Designing an antibody against the toxin RelE

A glutamine sat in a loop of our target, between a tyrosine and an aspartate, where both antibody chains could reach it. Beside it ran strands rich in isoleucine. The target was the addiction module toxin RelE from the Parcubacteria group, and the binder was an antibody Fv. Every structure and outcome here came from a structural model, so treat them as likely but unverified predictions.

The target sequence: MPTLEKLLFKFNKEDRKILEYLISRIASPNWQSLNIKKLKGYQDIFRLRKGKIRIIFIKIGKNIRIINIERRKENTYNL

The starting antibody: VH: QVQLQQSGTELMRPGASVKISCKAFGYTFTDHKMNWMKQRPGQGLDWIGYIYPYDGDTTNNRKFKGKATLTVDRSSSTAYMELSSLTSEDSAVYYCARYSALTRSLDYWGQGTLVTVSA VL: DIVLTQSPTYLAVSLGQRATISCRASESVYLFDMNDLHWYQQKPGQPPKLLIYRASNLASGIPARFSGSGSRTDFTLTINPVETDDVATYYCQQSLKIPNTFGSGTKLEIK

Co-folded model of the target and the binder:
Amino acid sequence: MPTLEKLLFKFNKEDRKILEYLISRIASPNWQSLNIKKLKGYQDIFRLRKGKIRIIFIKIGKNIRIINIERRKENTYNL
Amino acid sequence: QVQLQQSGTELMRPGASVKISCKAFGYTFTDHKMNWMKQRPGQGLDWIGYIYPYDGDTTNNRKFKGKATLTVDRSSSTAYMELSSLTSEDSAVYYCARYSALTRSLDYWGQGTLVTVSA
Amino acid sequence: DIVLTQSPTYLAVSLGQRATISCRASESVYLFDMNDLHWYQQKPGQPPKLLIYRASNLASGIPARFSGSGSRTDFTLTINPVETDDVATYYCQQSLKIPNTFGSGTKLEIK
Repeated sequence: MPTLEKLLFKFNKEDRKILEYLISRIASPNWQSLNIKKLKGYQDIFRLRKGKIRIIFIKIGKNIRIINIERRKENTYNL
Repeated sequence: QVQLQQSGTELMRPGASVKISCKAFGYTFTDHKMNWMKQRPGQGLDWIGYIYPYDGDTTNNRKFKGKATLTVDRSSSTAYMELSSLTSEDSAVYYCARYSALTRSLDYWGQGTLVTVSA
Repeated sequence: DIVLTQSPTYLAVSLGQRATISCRASESVYLFDMNDLHWYQQKPGQPPKLLIYRASNLASGIPARFSGSGSRTDFTLTINPVETDDVATYYCQQSLKIPNTFGSGTKLEIK
């Protein structure tokens, strides 16, 4: 799995600030106001949504590992 | 290093219950889920479920609903599995195994506990 | 549930040759550049031992003659060269979805 630094490297300064904030919130005990869902049927995989940003992470108790970060495009077709 | 030590062989009668243990050494017990597997003689492996020792949260395979109950004692770094209403179908070797979030695999296994249920 | 089908069930290989064991998943075990498919070795009277995690990563302390490949639904464990210490049963396992499931096993023998 890529390191968090490697995942963030592909984003500009503004996006990195937002992502670092969201990651710090994921690591905190309080997820109020965050749009986080456990992916149903998957083992310990969660998705945070904020606007077009998607953060995919593994959570076991207080242990968190970010596995993917995406910025969704509005009209992307992956056929 | 990391070691999981399971309780010894259990010779049981039908209808009884048995509680087997898995004591963890060499790592922080509350940082890893503990998984349990069943292996009947000469057969493959069935995943029973896991427990997260930090908060006691469990997830069980529906195949073992009502059969297996998973608990932990954090003070002794020990996981337990209780099998209820034993039948001959429960005769097997039972393994505990540590889950690693990094590898997403079962990286260390106990030596196994043989449970024999005789009619 | 994801069914893992291993082939062959039994495999006899000459010392020093290559052994190839297949695991096919009924559903993809791939998510975000990750294949949650693992390989274990079990010798008689012993617990399983992790060999390969996430399709292709060699576990700590495992000799380099073990390797894994594949993606999504089709996976291969390769042992090259086969040594006498490799006589065992090999299982694949997926940890992507609940319930976790194991393959039916492949028993390797030296001919």

Residues were numbered sequentially along each chain, without an antibody numbering scheme. Each trial was built on the best design so far and compared with it.

Trial 1. We begin with heavy-chain K33Y and Y52R, plus light-chain L31W and M34V. The lysine had formed a salt bridge with target D44, the tyrosine had rested on target I60 and G61, the leucine on Y42 and I45, and the methionine on M1. Predicted binding was reduced, and the starting design stayed. The tryptophan traded target Y42 for I67, the valine hardly reached M1, and the arginine found no steady partner. The new tyrosine touched target D44 but could not pair with its charge, one possible cost among several.

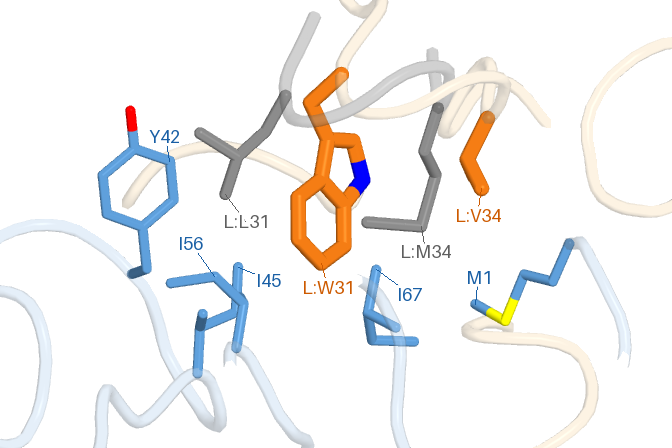
Light-chain L31W and M34V near target M1, Y42, I45 and I67, with old side chains gray, new ones orange and target residues blue. Here and below, any dashes link polar atoms that lie close in one sampled model; the discussion ignores those that don't recur across predictions.

Trial 2. Heavy-chain D31N came with light-chain K97I, I98Q and N100A. The aspartate had made a backbone hydrogen bond to target N63, the lysine had leaned on target Y42, and the isoleucine and asparagine had both met Q43, the loop's glutamine. The set was computed to be unfavorable and was dropped. Backbone bonds to target N63 and G41 survived, but light-chain positions 98 and 100 and heavy-chain Y50 all lost Q43. That thinner cover around the glutamine may have been the cost.

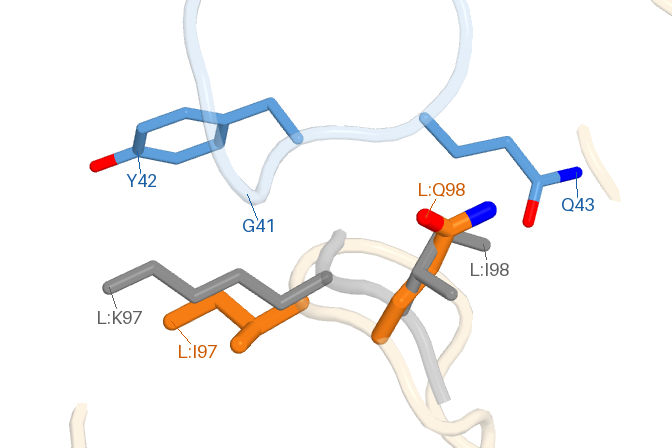
Light-chain I98Q and K97I beside target G41, Y42 and Q43.

Trial 3. Two tyrosines entered, through heavy-chain R104Y and light-chain F32Y. The arginine had hydrogen-bonded to the backbone of target Q43 and lain against I45 and I58, while the phenylalanine had covered target I56 and N68. This variant was expected to be a stronger binder and became the best design so far. Heavy-chain Y104 spread over target M1, I58, I60 and R65, and light-chain Y32 added target I67 and L79. Broad rings with polar tips plausibly suited this greasy patch with its polar rim, though neither change was tested alone.

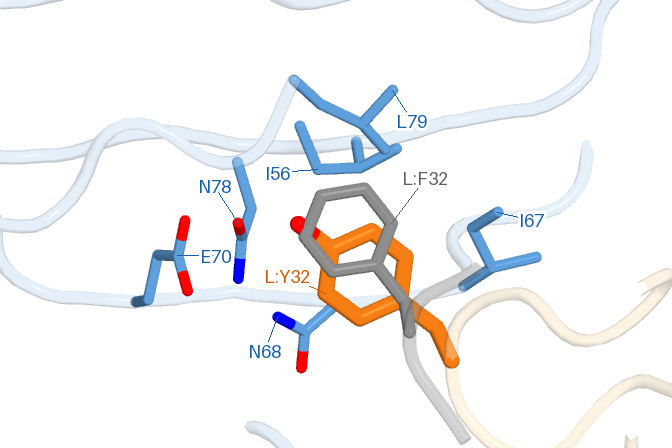
Light-chain F32Y among target I56, I67, N68 and L79.

Trial 4. Heavy-chain Y50Q and Y104L were combined with light-chain S95R and L96A. Heavy-chain Y104 had covered the isoleucine patch, the other three had been at target Q43, and the leucine had also touched Y42. The changes were predicted to diminish binding greatly and were discarded. The model could not place the antibody reliably. Removing two rings while putting a long arginine near the target loop may have spoiled the fit.

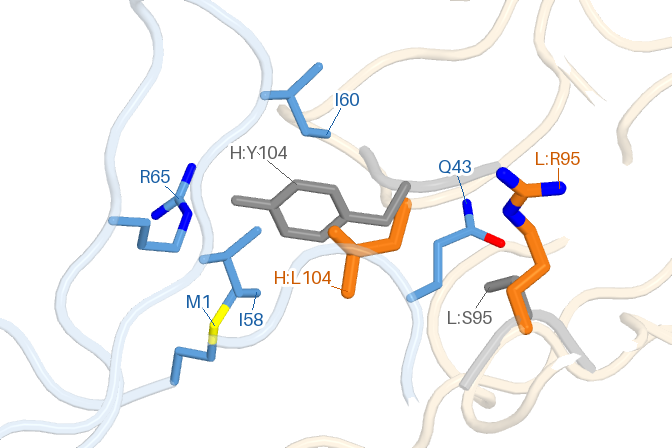
Heavy-chain Y104L and light-chain S95R, laid onto the earlier design's pose, near target Q43, I58, I60 and R65.

Trial 5. The same positions received heavy-chain Y50N and Y104K and light-chain S95G and L96I, again replacing the contacts with the target's loop and isoleucines. Predicted binding was sharply reduced, so the trial 3 design remained. The asparagine hydrogen-bonded to target Q43, but the lysine kept only I58, and light-chain position 96 lost its backbone bond to Q43. A thin, charged side chain was probably a poor cover for a hydrophobic surface.

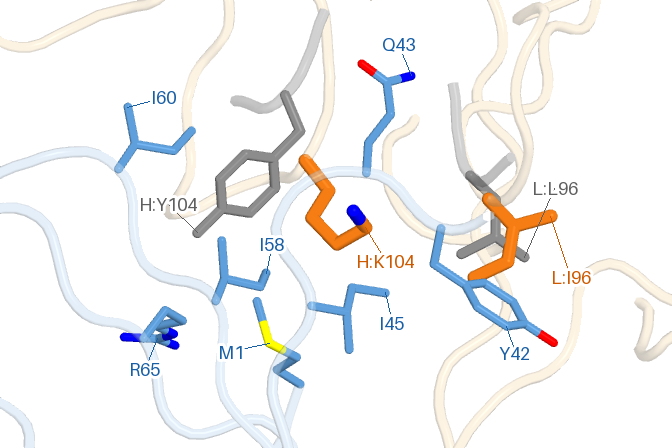
Heavy-chain Y104K and light-chain L96I near target Y42, Q43, I58 and I60.

Trial 6. Next came heavy-chain K33R and Y50L with light-chain L31F and Y32F. The heavy-chain pair had held target D44 and Q43, and the light-chain pair had stretched from target Y42 and I45 to I67 and L79. We were left with what was expected to be a much weaker binder, and it was set aside. No dependable arrangement emerged, so contacts could not explain why these fairly conservative changes cost so much.

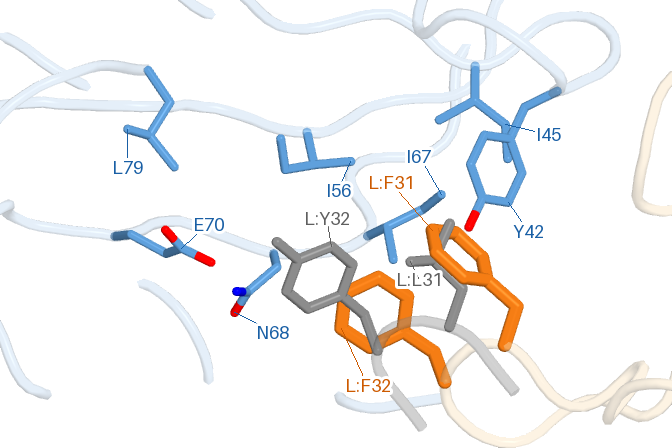
Light-chain Y32F and L31F near target Y42, I45, I56 and I67.

Trial 7. This trial joined heavy-chain Y52F and Y104D to light-chain L31N and S95W. Both tyrosines had touched target I60, the leucine had lain on Y42, I45 and L79, and the serine had grazed Q43. The combination was computed to be highly unfavorable and went no further. Its binding geometry was uncertain. Putting aspartate and asparagine against hydrophobic residues was one plausible cause, and crowding by the tryptophan another.

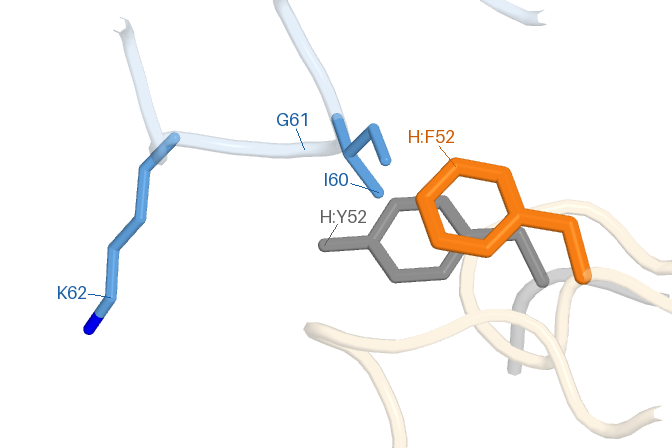
Heavy-chain Y52F beside target I60, G61 and K62.

Trial 8. Heavy-chain D31F and L102Y accompanied light-chain Y32L and S95Y. The aspartate and serine had only brushed the target, and the leucine had no steady partner, whereas the tyrosine had covered target I56, I67, N68 and L79. These changes were expected to reduce affinity greatly and were not kept. With no trustworthy complex to inspect, we could only suspect that new rings elsewhere failed to replace the one removed.

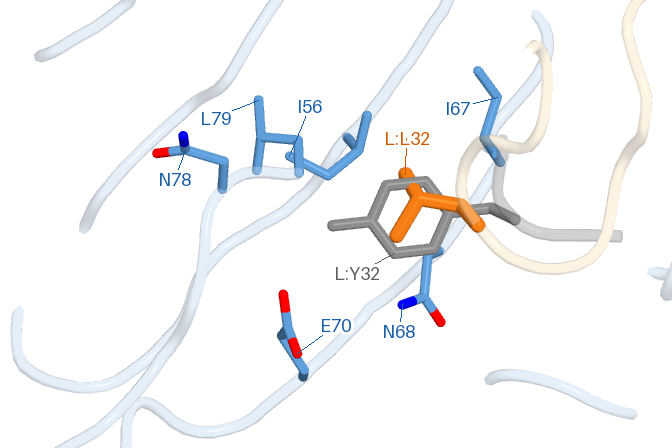
Light-chain Y32L near target I56, I67, N68 and L79.

Trial 9. Here the changes were heavy-chain K33Y and Y104I and light-chain Y32K and I98L. The lysine had paired with target D44, the tyrosines had lain over the strands, and the isoleucine had met target G41 and Q43. Predicted binding was reduced by a wide margin, leaving the trial 3 design in place. The model found no convincing fit, perhaps because both rings were gone and a charge now faced the target's isoleucines.

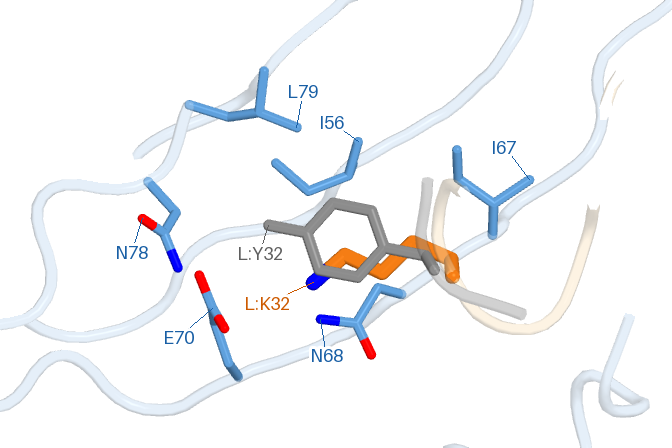
Light-chain Y32K, laid onto the earlier design's pose, near target I56, I67 and N68.

Trial 10. Heavy-chain Y50K and Y52N replaced neighboring tyrosines, the first against target Q43 and the second against I60 and G61. The pair was predicted to diminish binding severely and was rejected. The antibody's position became unreliable, and either change could have been responsible.

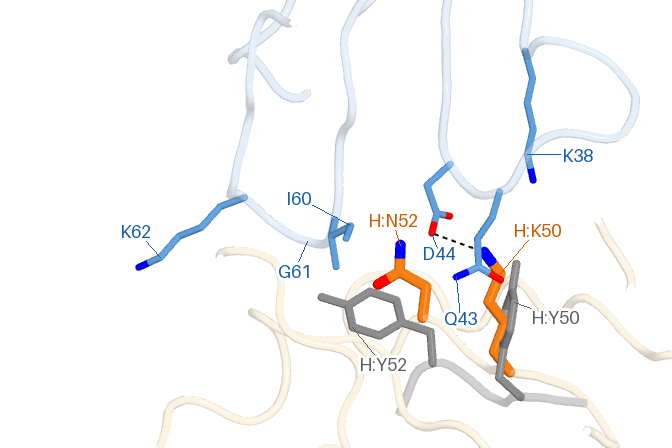
Heavy-chain Y50K and Y52N near target Q43, D44, I60 and G61.

Trial 11. Heavy-chain Y52R was tried alone, replacing the ring on target I60 and G61. Predicted binding was improved, and this became the best design so far. The arginine only skirted target D44, but heavy-chain K33 gained a hydrogen bond to target Q43, and the backbone bond to Q43 passed from light-chain L96 to S95. Positive charge near the aspartate, or this small rearrangement, may have helped. The result also cast suspicion on the accompanying changes in trials 1 and 10.

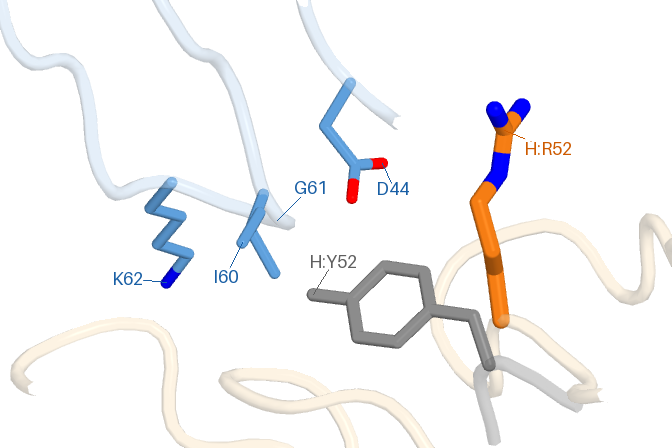
Heavy-chain Y52R near target D44, I60 and G61.

Trial 12. Heavy-chain Y50L was grouped with light-chain Y32H, L96M and K97F. The heavy-chain tyrosine had touched target Q43, the light-chain tyrosine I56, I67 and N68, and the other two Y42. The model pointed to a far weaker binder, so the trial 11 design stayed. No clear docking was found. As in trial 6, the same two tyrosines had gone, a suggestive pattern that fell short of proof.

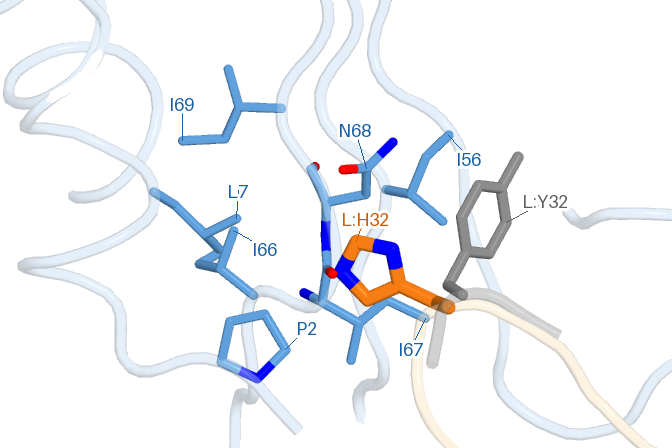
Light-chain Y32H, laid onto the earlier design's pose, near target I56, I67 and N68.

Trial 13. We then had heavy-chain Y104L with light-chain D33K, L96H and K97G. The tyrosine had covered target M1, I58 and I60, the aspartate had grazed M1 and P2, and the leucine and lysine had flanked Y42. A large drop in affinity was expected, and nothing was carried forward. The complex was too uncertain to read, but hydrophobic contact had probably been sacrificed on both the strands and the loop.

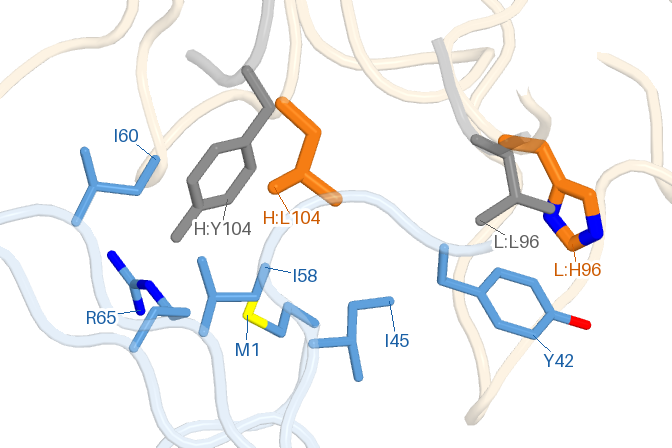
Heavy-chain Y104L and light-chain L96H near target M1, Y42, I58 and I60.

Trial 14. All the changes were in the heavy chain: K33L, Y50N, Y54S and Y99D. The lysine had bonded to target Q43 and D44, and the tyrosines had between them covered Q43, I60 and G61. This was computed to be unfavorable and was dropped. Heavy-chain R52 took over the salt bridge to target D44, and the leucine touched I60. However, the serine lost contact and the aspartate scarcely reached I60, suggesting that small polar groups could not stand in for the rings.

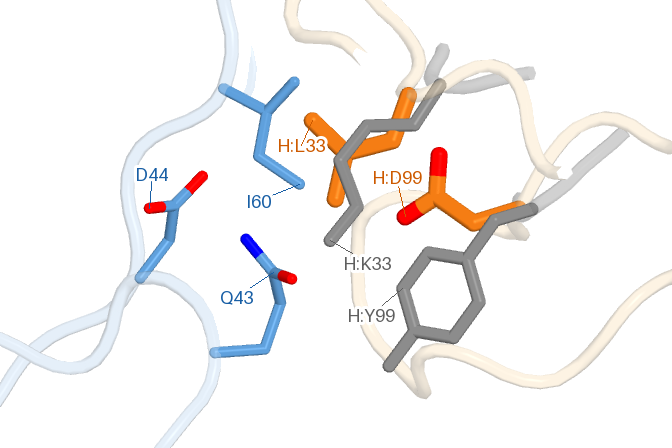
Heavy-chain K33L and Y99D beside target Q43, D44 and I60.

Trial 15. Heavy-chain K33D reversed the charge that had paired with target D44, while heavy-chain N35D altered a residue with no steady target contact. Together they were predicted to diminish binding greatly, and the trial 11 design held. Both aspartates hydrogen-bonded to target Q43, and heavy-chain R52 bridged to D44. Two new negative charges around the target's acidic loop may have outweighed those bonds.

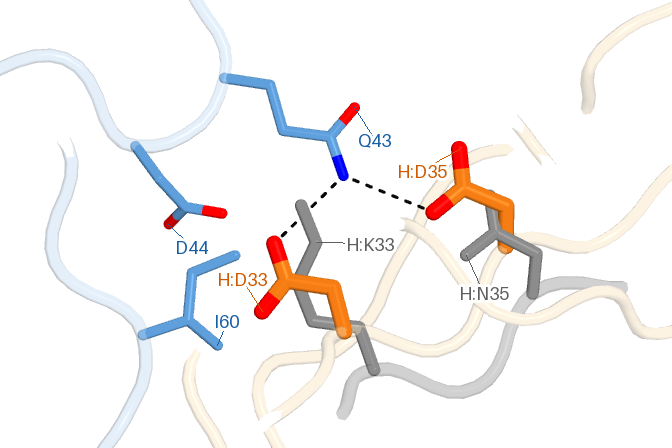
Heavy-chain K33D and N35D beside target Q43, D44 and I60.

Trial 16. Heavy-chain K33D returned, now with heavy-chain Y99F and S105A and light-chain N100S. The lysine had held target Q43 and D44, the tyrosine had touched Q43 and I60, the asparagine had hydrogen-bonded to Q43, and the serine had no steady partner. The set was expected to enhance affinity and became the best design so far. Heavy-chain D33 bonded to target Q43, F99 kept the ring's contacts, and R52 bridged to target D44, while light-chain S100 lost its hold. The arginine may have offset one added aspartate better than two, though no single change could be credited.

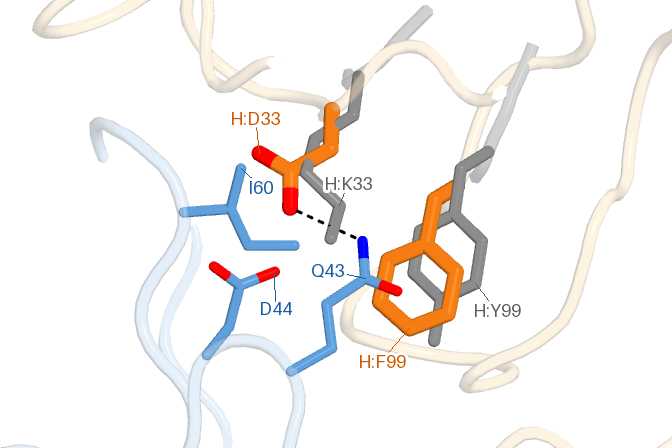
Heavy-chain K33D and Y99F beside target Q43, D44 and I60.

Trial 17. Heavy-chain T30L and light-chain D33L replaced polar residues at the margins, one brushing target I60 and G61, the other M1 and P2. Predicted binding was greatly reduced, and both were discarded. The heavy-chain leucine just reached target G61, and the light-chain one just reached L7, I67 and N68. Such faint contacts did not explain so large a loss.

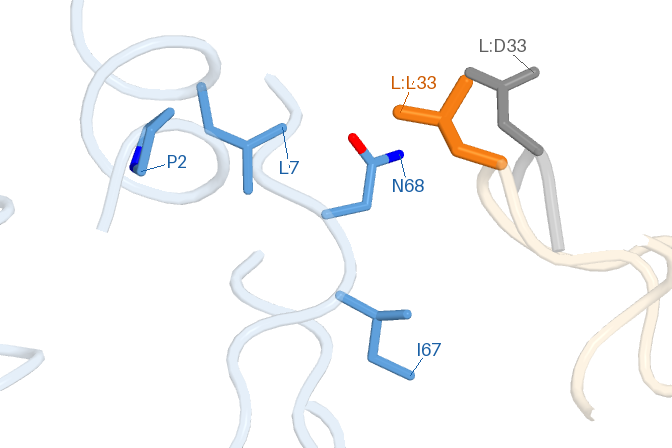
Light-chain D33L near target P2, L7, I67 and N68.

The overall best was the trial 16 design, carrying heavy-chain K33D, Y52R, Y99F, R104Y and S105A and light-chain F32Y and N100S. It was expected to be a much stronger binder than the start, although confidence in its interface was only moderate.

Its sequence: VH: QVQLQQSGTELMRPGASVKISCKAFGYTFTDHDMNWMKQRPGQGLDWIGYIRPYDGDTTNNRKFKGKATLTVDRSSSTAYMELSSLTSEDSAVYYCARFSALTYALDYWGQGTLVTVSA VL: DIVLTQSPTYLAVSLGQRATISCRASESVYLYDMNDLHWYQQKPGQPPKLLIYRASNLASGIPARFSGSGSRTDFTLTINPVETDDVATYYCQQSLKIPSTFGSGTKLEIK

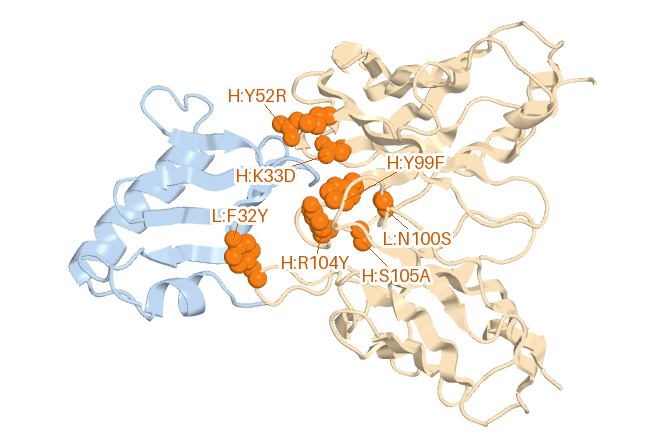
The whole final complex, with the target pale blue, the binder pale orange and side chains differing from the start as orange spheres.

So what did this target want? The predictions favored aromatic cover for its strands, with heavy-chain Y104 on target I45 and I58, light-chain Y32 on target I56 and N68, and a ring at heavy-chain position 99 on target I60. Around target Q43 they favored the rings of heavy-chain Y50, F99 and Y104 together with a hydrogen-bonding side chain at heavy-chain position 33. Target D44 was best served with a positive partner, finally heavy-chain R52, and target Y42 with the hydrophobic light-chain L31, L96 and I98.

The predictions disfavored replacing heavy-chain Y50 or Y104 or light-chain Y32, enlarging light-chain S95, clustering acids near target D44, and adding leucines at the margins. Those warnings came from grouped changes, so each position remained a suspect rather than a proven cause.